# Refining a Helical Minibinder Against Dynein Light Chain Roadblock

Target, dynein light chain roadblock: MAEVEETLKRIQSHKGVIGTMVVNAEGIPIRTTLDNSTTVQYAAVLHQLTVKAKSTVRDIDPQNDLTFLRIRSKKHEIMVAPDKEYLLIAIQNPCE

Starting binder, a 64-residue minibinder: SSNLSSAERKYQIVLEKIRELYDQIYALEKAGPTKANLRQIKKLKRAIKIYTKLHKKYRKAFMQ

Folding the sequences together gives this model.
């Protein structure tokens, strides 16, 4: 937890970050800056997507690991960083 | 009757318990990696696993 909290603080200080959360290995949002309904929705879908992304990276190269996932959409950029058993998630404006 | 409201309340209570257990792990990690602290962290992680099962049960009961 201590390492994750330090990384979260650095992400939260970045310009354009509008929300952050930490999700555990089971998809439970254990830290959040967002409202409950947004947190629960985002945690569930981003956890599932990241599991698939990890498996895809390993399928292409079994000696590789996913370190970072960026999802850019019309309204937002979502950043997902696996850190041990946790996922650090940030939502930011694409224009900063 | 408010069975749906009860399941939602239980979901929130369990989520809050899980967050409290992570707060305790954080405090122990900040205190340092003594044998006693590492043993307590393992106990807290086991408790988190139990509450996680309960959380999944209540989430299923009140969400799609």
């Amino acid at each position: 937890m201590a390492e994750v909290e330090e990384t979260l603080k650095r992400i939260q200080s970045h310009k354009g970050v509008i929300g952050t959360m930490v999700v555990n290995a089971e998809g439970i949002p254990i830290r959040t800056t967002l409202d409950n309904s947004t947190t629960v929705q985002y945690a569930a879908v981003l956890h599932q997507l990241t599991v698939k992304a990890k498996s895809t990276v390993r399928d292409i190269d079994p000696q590789n690991d996913l370190t970072f996932l960026r999802i850019r959409s019309k309204k937002h950029e979502i950043m997902v960083a696996p850190d041990k058993e946790y996922l650090l998630i940030a939502i930011q404006n694409p224009c900063e | 009757s408010s069975n749906l409201s009860s399941a939602e309340r239980k979901y929130q209570i369990v989520l809050e318990k899980i967050r409290e257990l992570y707060d305790q792990i954080y405090a122990l990690e900040k205190a340092g990696p003594t044998k006693a602290n590492l043993r307590q962290i393992k106990k807290l992680k086991r408790a988190i696993k139990i509450y996680t099962k309960l959380h999944k049960k209540y989430r299923k009961a009140f969400m799609q």

Everything here is computed, not measured: the structures are models, and every verdict on binding is a prediction resting on how favorable the modeled interface looks.

## Helix 1, from Gln12 to Glu29

Step 1 combines Q12Y + Y22R + D23N, all in helix 1 of the binder. Per the model, this trio probably impairs recognition of the target, and by a wide margin. In the starting design, Tyr22 packs against the target's Met1, Ile30 and Tyr86 and hydrogen-bonds to Asn24. Asp23 forms a salt bridge with the target's Arg31, while Gln12 only grazes Asn36. The variant yields no pose reliable enough to read new contacts from. One plausible reason is the loss of Asp23's negative charge opposite Arg31, but the three mutations cannot be separated. The starting design stays in place.

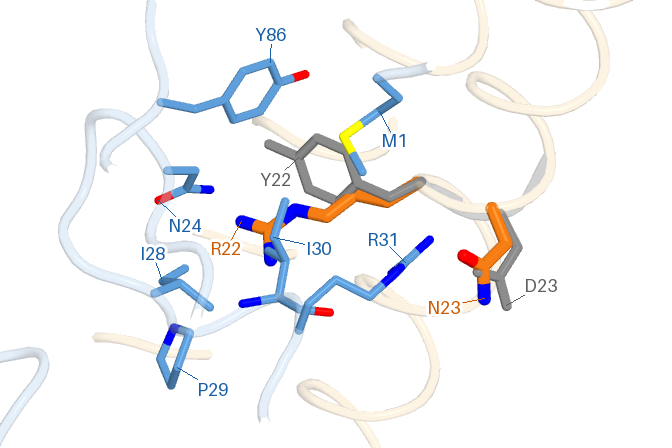
Close-up of Y22R and D23N laid onto the earlier design's pose, with old side chains gray, new ones orange, and target residues Met1, Asn24, Ile28, Pro29, Ile30, Arg31 and Tyr86 blue. Each close-up shows one of several predicted models, with close polar atoms joined by dashes; the discussion ignores those that don't recur across predictions.

Step 2 pairs E29Q, near the end of helix 1, with T52F in helix 2. In simulations of the complex, the E29Q + T52F variant binds far less favorably than the best design so far. Before the change, Glu29's side chain hydrogen-bonds to the backbone of the target's Met1 and Ala2 and packs on Met1, while Thr52 sits against Glu26 and Ile28. The new pose is again too uncertain to interpret. Phenylalanine is much larger than threonine, so crowding at position 52 may contribute, though neither mutation is tested alone here. Both are dropped.

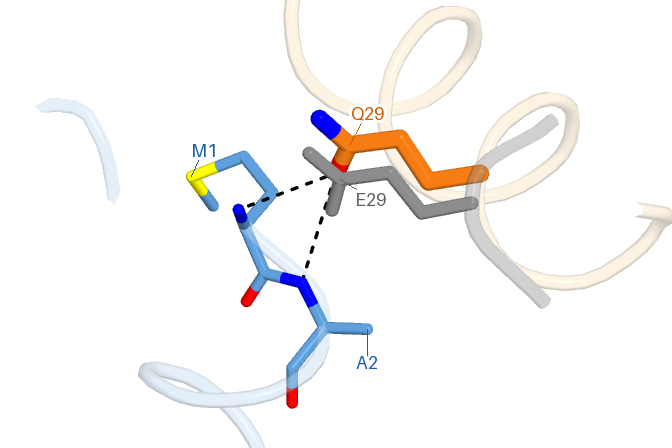
Close-up of E29Q, with target residues Met1 and Ala2.

Step 3 tries Q12Y by itself. Here is the call for Q12Y: predicted binding is up. Where Gln12 had only a marginal contact with the target's Asn36, Tyr12 packs against it. The binder's Arg19 also gains a hydrogen bond to Asn36. The larger aromatic side chain probably offers more surface for contact than glutamine did. Because this mutation stands alone, the predicted gain belongs to it, and Q12Y is carried forward.

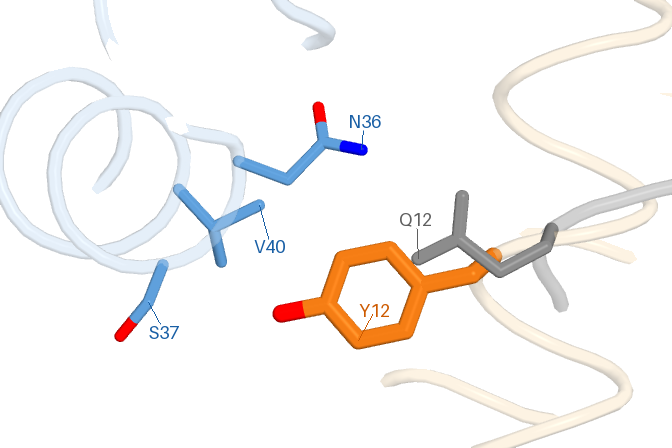
Close-up of Q12Y, with target residues Asn36, Ser37 and Val40.

Step 4 makes I13E, the very next position in helix 1. The outcome of I13E for engagement of the target is predicted to be no real change. Neither Ile13 nor Glu13 has a steady contact with the target. That probably explains why even a swap from a greasy side chain to a charged one hardly registers. Position 13 appears tolerant, but a tie is not an advance, so isoleucine stays.

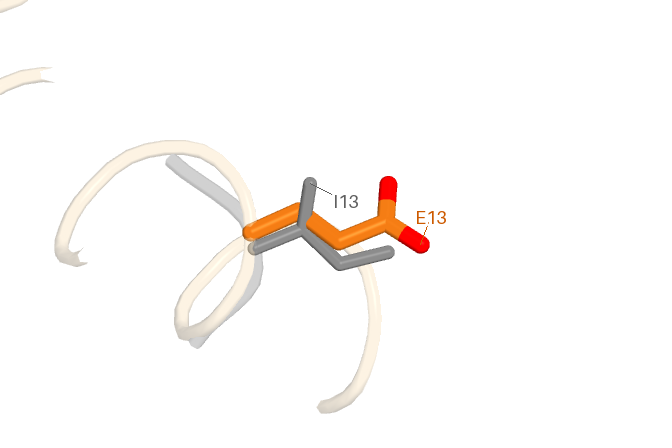
Close-up of I13E, where no target residue is close enough to be drawn.

Step 5 joins L15V + D23S in helix 1 with M63Q near the end of helix 2. According to the structural model, the combination decreases binding to the target, a plain loss rather than a drastic one. Leu15 packs on the target's Pro29, and its valine replacement packs on Ile28 instead. Ser23 has no steady contact, so the salt bridge to Arg31 is gone, and Gln63 loses the packing that Met63 had on Val40. Removing a charge that pairs with Arg31 is a reasonable suspect, but the blame cannot be divided. None of the three is kept.

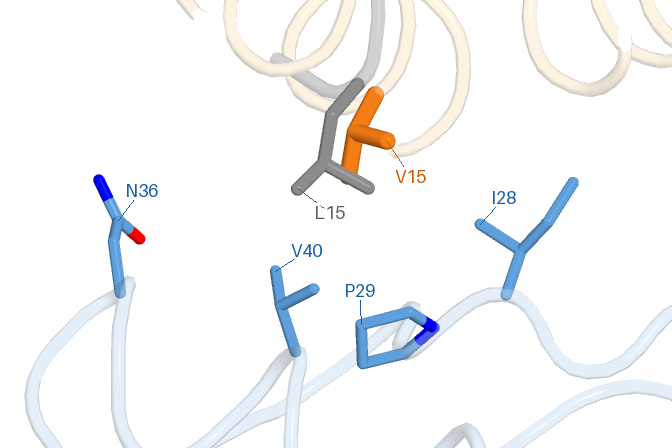
Close-up of L15V, with target residues Ile28, Pro29, Asn36 and Val40.

## Helix 2 beside Glu85 and Ile28, and the Met1 contacts

Step 6 changes three positions in helix 2: K45R + H55Y + F62W. The binder bearing them is predicted to outperform the best design so far. In the current model Lys45 has no steady contact, whereas Arg45 forms a salt bridge with the target's Glu85. Tyr55 packs on Ile28 just as His55 did, and position 62 has no steady contact before or after. The new pairing of opposite charges may help, but the mutations arrive together and none can claim the gain. All three are carried forward.

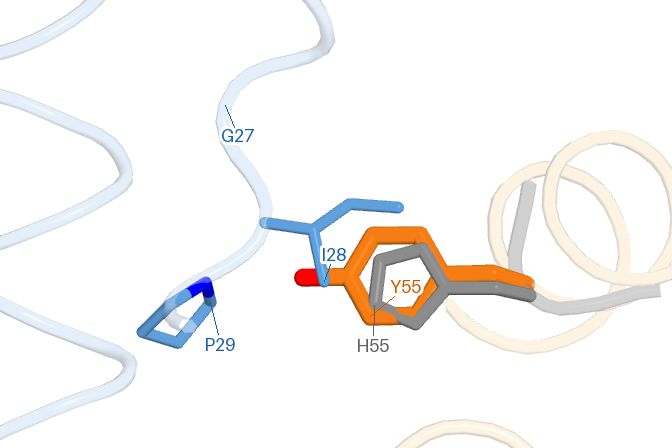
Close-up of H55Y, with target residues Gly27, Ile28 and Pro29.

Step 7 tests T52N + M63W, both in helix 2. Per the model, this pair probably impairs recognition of the target, and severely. The contacts offer little warning: Asn52 still packs on Glu26 and Ile28, as Thr52 did, and Trp63 packs on Val40, where Met63 had only a slight touch. The listed contacts therefore do not explain the result, and a gain in packing at one site is no guarantee of better predicted binding. Thr52 and Met63 remain.

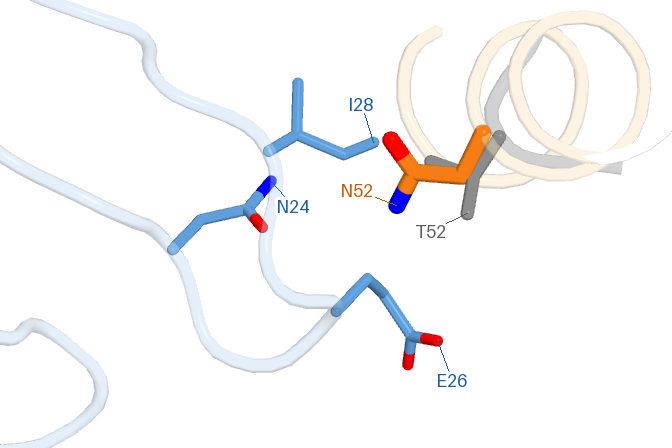
Close-up of T52N, with target residues Asn24, Glu26 and Ile28.

Step 8 brings together E29K in helix 1 and M63I in helix 2. In simulations of the complex, the E29K + M63I variant binds far less favorably than the best design so far. Glu29 had hydrogen bonds to the backbone of Met1 and Ala2 as well as packing on Met1, and Lys29 keeps only a faint contact with Met1. Ile63 has no steady contact, and Arg45 loses its salt bridge with Glu85. Reversing the charge at position 29 probably disfavors the old hydrogen bonds, though M63I may share in the loss. Neither mutation is kept.

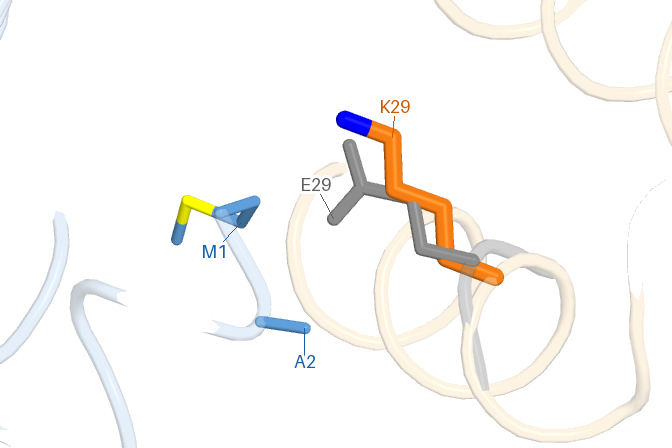
Close-up of E29K, with target residues Met1 and Ala2.

Step 9 replaces three residues of helix 1: Y22L + E29S + K30Y. Here is the call for the trio: predicted binding is sharply down. Tyr22 had been packing on Met1, Ile30 and Tyr86 while hydrogen-bonding to Asn24. Glu29 was holding the Met1 and Ala2 backbone, and Lys30 just brushed Ala2. The variant's pose is not dependable enough to show what replaces these contacts. Leucine can be greasy like tyrosine's ring but has no hydroxyl for a hydrogen bond, which may matter beside Asn24. The mutations are not separated, and all are set aside.

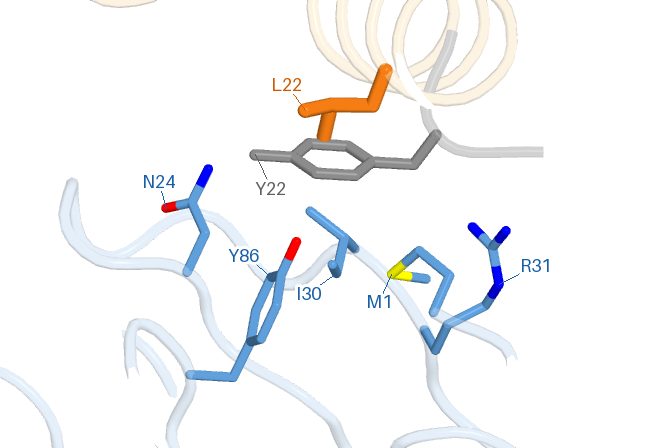
Close-up of Y22L, with target residues Met1, Asn24, Ile30, Arg31 and Tyr86.

Step 10 spans both helices with Y22V + T52H + Y55I. The outcome for engagement of the target is predicted to be a large loss. The contacts at risk are Tyr22's packing and hydrogen bond, Thr52's packing on Glu26 and Ile28, and Tyr55's packing on Ile28. With no trustworthy pose for the variant, their fate is unknown. Two tyrosines give way to smaller side chains without a ring, so lost aromatic surface is one possible cause. The design from step 6 still leads.

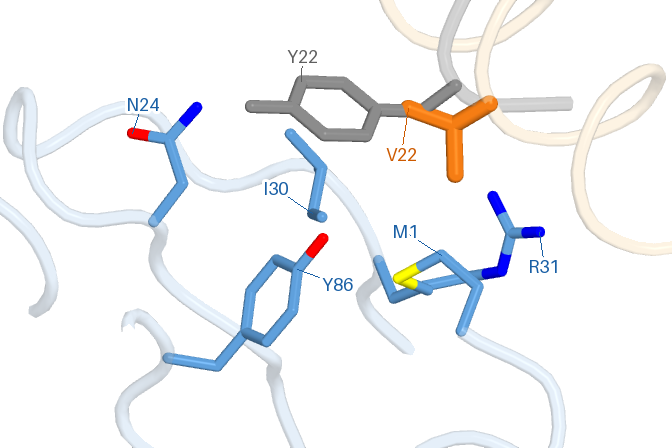
Close-up of Y22V, with target residues Met1, Asn24, Ile30, Arg31 and Tyr86.

## Around Met1, Ile30 and Val40

Step 11 puts phenylalanine at two places, Y26F in helix 1 and R59F in helix 2. According to the structural model, Y26F + R59F increases binding to the target. Tyr26 packed on Met1, Ala2 and Glu5, and Phe26 packs on Met1, Ile30 and Arg31. Arg59 had no steady contact, while Phe59 packs on Val40, where Trp62 now packs too. There are costs: Arg19 loses its hydrogen bond to Asn36, Tyr22 its packing on Met1, and Glu29 its hydrogen bond to the Ala2 backbone. Added nonpolar contact with Val40 probably helps outweigh them, but the two mutations are not isolated. Both are carried forward.

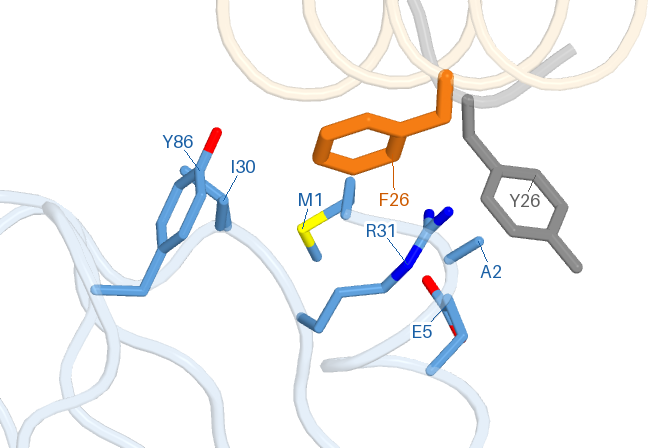
Close-up of Y26F, with target residues Met1, Ala2, Glu5, Ile30, Arg31 and Tyr86.

Step 12 scatters three mutations: L4M in the loop before helix 1, I13E in helix 1 and Q40K in helix 2. The binder bearing L4M + I13E + Q40K is predicted to perform like the best design so far. None of these positions has a steady target contact before or after the change, which probably accounts for the flat result. I13E also repeats its earlier neutral showing. The best design so far is left as it was.

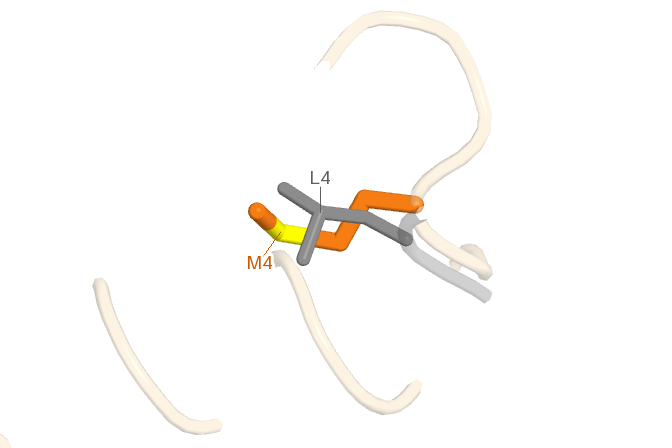
Close-up of L4M, where no target residue is close enough to be drawn.

Step 13 isolates L15M in helix 1. Per the model, L15M probably impairs recognition of the target, and strongly. Met15 keeps Leu15's packing on Pro29 and even adds packing on Val40, yet Trp62 loses its own contact with Val40. Methionine's longer side chain may disturb the neighboring packing, although the contact changes look modest for so large a predicted drop. Leu15 stays.

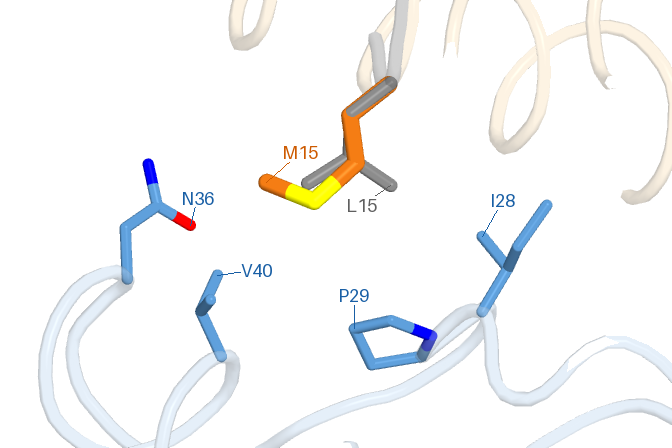
Close-up of L15M, with target residues Ile28, Pro29, Asn36 and Val40.

Step 14 places leucine at two charged positions, D23L in helix 1 and R45L in helix 2. In simulations of the complex, the D23L + R45L variant binds far less favorably than the best design so far. Leu23 packs on Arg31 but cannot form the salt bridge Asp23 had, and Leu45 has no steady contact in place of the bridge to Glu85. Arg19 gains a hydrogen bond to Asn36, while Phe26 loses its packing on Ile30 and Trp62 its packing on Val40. Giving up two charge pairs is the likeliest reason, without showing which matters more. Both charged residues remain.

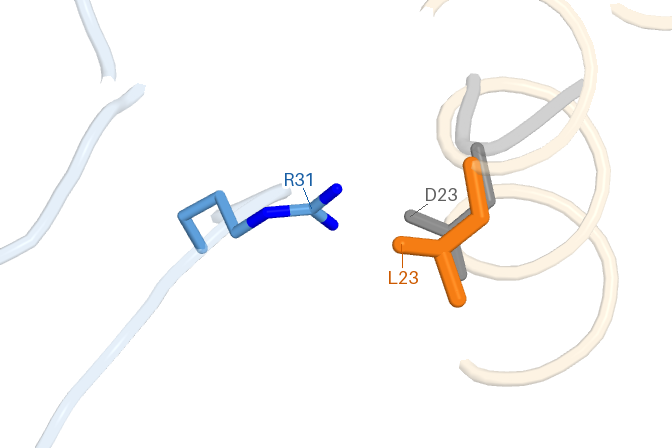
Close-up of D23L, with target residue Arg31.

Step 15 combines L15M + E29R in helix 1 with F59V in helix 2. Here is the call for the trio: predicted binding is far down. Met15 packs on Ile28 rather than Pro29. Glu29 had only a slight contact with Met1, and Arg29 has equally slight ones with Glu85 and Tyr86. Val59 still packs on Val40, but Tyr12 loses its contact there and Phe26 loses Ile30. Since L15M alone already did badly, it may account for much of the drop, leaving the other two unresolved. All three are rejected.

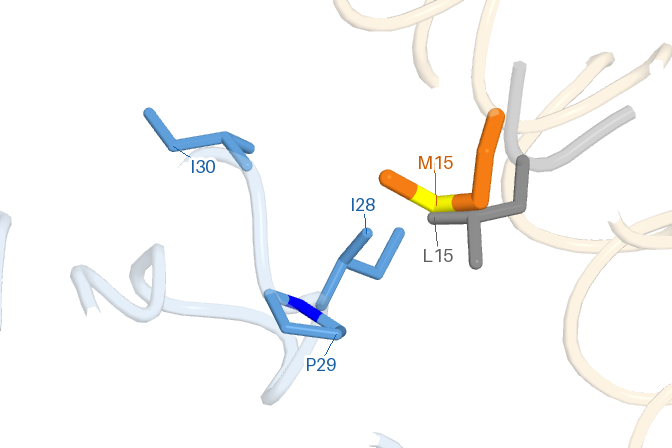
Close-up of L15M in the three-mutation variant, with target residues Ile28, Pro29 and Ile30.

## The charged and polar positions

Step 16 alters two lysine-related sites, K30A in helix 1 and Q40K in helix 2. The outcome of K30A + Q40K for engagement of the target is predicted to be no real change. Neither position has a steady target contact, old or new, so the interface probably has little stake in either. Lys30 and Gln40 are retained.

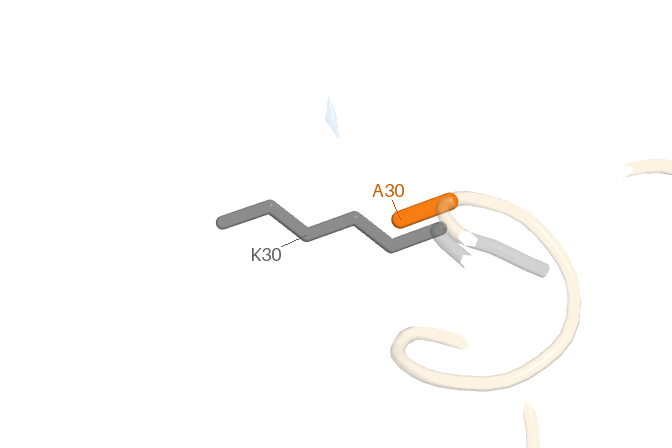
Close-up of K30A, where no target residue is close enough to be drawn.

Step 17 unites D23Y in helix 1 with T52Q in helix 2. According to the structural model, the pair greatly decreases binding to the target. Tyr23 packs on Arg31 but gives up the salt bridge. Gln52 keeps Thr52's packing on Glu26 and Ile28 and adds a hydrogen bond to Asn24. The lost charge pairing at position 23 may outweigh that extra bond, though the bulkier residue at 52 could also be at fault. The best design so far is unchanged.

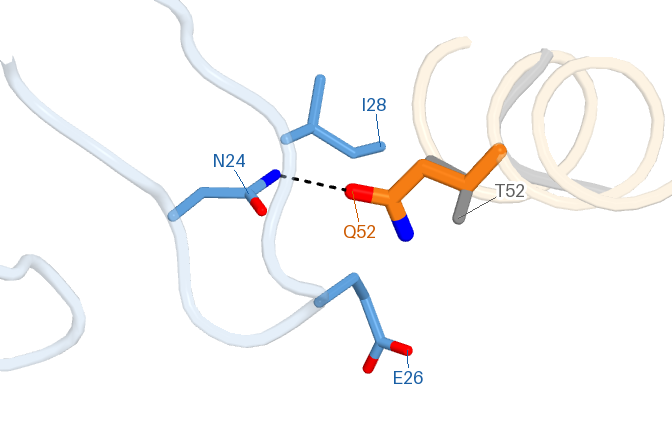
Close-up of T52Q, with target residues Asn24, Glu26 and Ile28.

Step 18 makes R45N alone in helix 2. The binder bearing R45N is predicted to underperform the best design so far, by a plain margin. Arg45's salt bridge with Glu85 disappears, and Asn45 finds no steady contact to replace it. Asparagine is polar but uncharged, which probably suits Glu85 less well. Here the loss can be assigned to a single position, and Arg45 is kept.

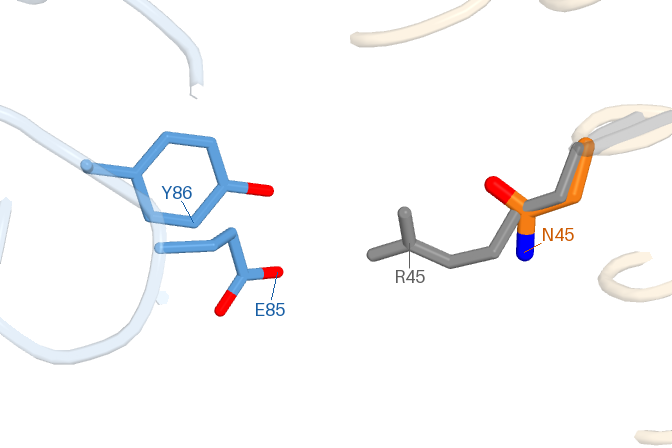
Close-up of R45N, with target residues Glu85 and Tyr86.

Step 19 returns to T52N, this time alone. Per the model, T52N probably impairs recognition of the target, again by a wide margin. Asn52 packs on Glu26 but no longer on Ile28, which a more polar side chain may suit less well. That cannot be the whole story, because in step 7 Asn52 kept the Ile28 contact and the variant still fell. Thr52 stays.

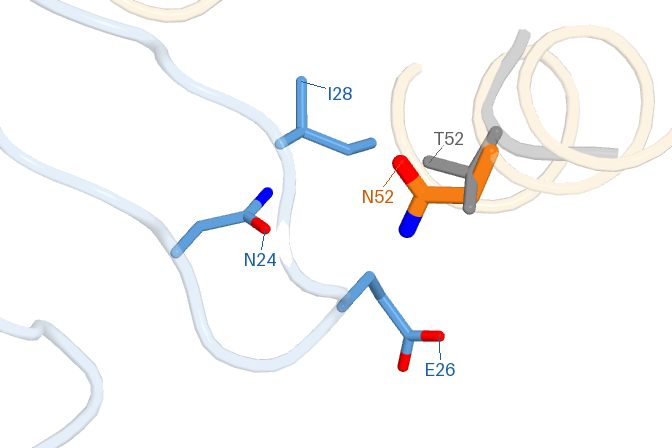
Close-up of T52N on its own, with target residues Asn24, Glu26 and Ile28.

## The complete interface

The best design overall is therefore the one reached at step 11. It carries Q12Y + Y26F + K45R + H55Y + R59F + F62W and is predicted to bind far better than the starting design.

Final binder: SSNLSSAERKYYIVLEKIRELYDQIFALEKAGPTKANLRQIKKLRRAIKIYTKLYKKYFKAWMQ

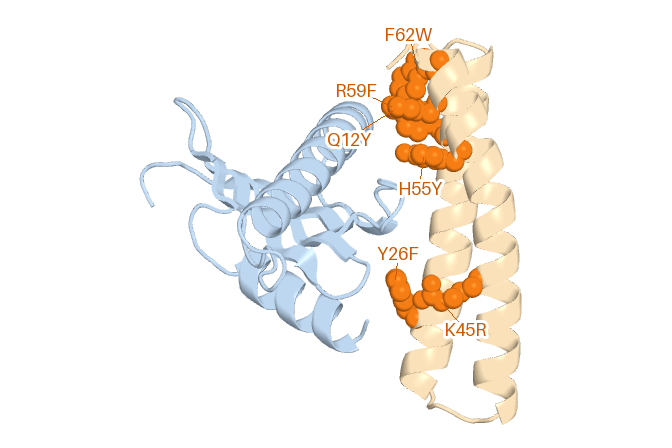
The whole final complex, with the target pale blue, the binder pale orange, and side chains that differ from the start shown as orange spheres.

## What this target wants from a binder

The predictions favor a nonpolar, largely aromatic surface around the target's Val40, where Tyr11, Tyr12, Phe59 and Trp62 of the binder all pack. Only Q12Y is shown to help by itself; the value of Phe59 and Trp62 is inferred from groups of mutations. Extra packing there is not automatically useful, as the M63W pair shows.

Next to this patch, the predictions favor leucine at position 15, against Pro29. Methionine does badly even alone, while valine appears only in a losing group. Along Ile30, Tyr86 and Asn24, they favor Tyr22, which offers both a ring and a hydrogen bond. Arginine, leucine and valine all appear there in losing combinations, never alone. Phe26 belongs to a winning pair and reaches Met1, Ile30 and Arg31.

Charge should be matched at the rim. Arg45 opposite Glu85 has the clearest support, since R45N alone weakens predicted binding. Asp23 opposite Arg31 is a sensible partner to keep: asparagine, serine, leucine and tyrosine all accompany losses, though always with other mutations. Lys56 pairs with Glu26 and was never varied.

Near Ile28 and Glu26, the predictions favor keeping the small Thr52. Asparagine fails alone, and phenylalanine, histidine and glutamine fail in company. Tyr55 packs on Ile28 and is best left aromatic, with the caution that Y55I was tested only in a group. Glu29 is also prudent to keep, although its contacts in the final design are slight and its replacements were never isolated.

Positions 13, 30 and 40 make no steady contact in the final design. I13E alone, and K30A and Q40K together, leave predicted binding about level, so these sites offer room for other design needs rather than a route to tighter predicted binding.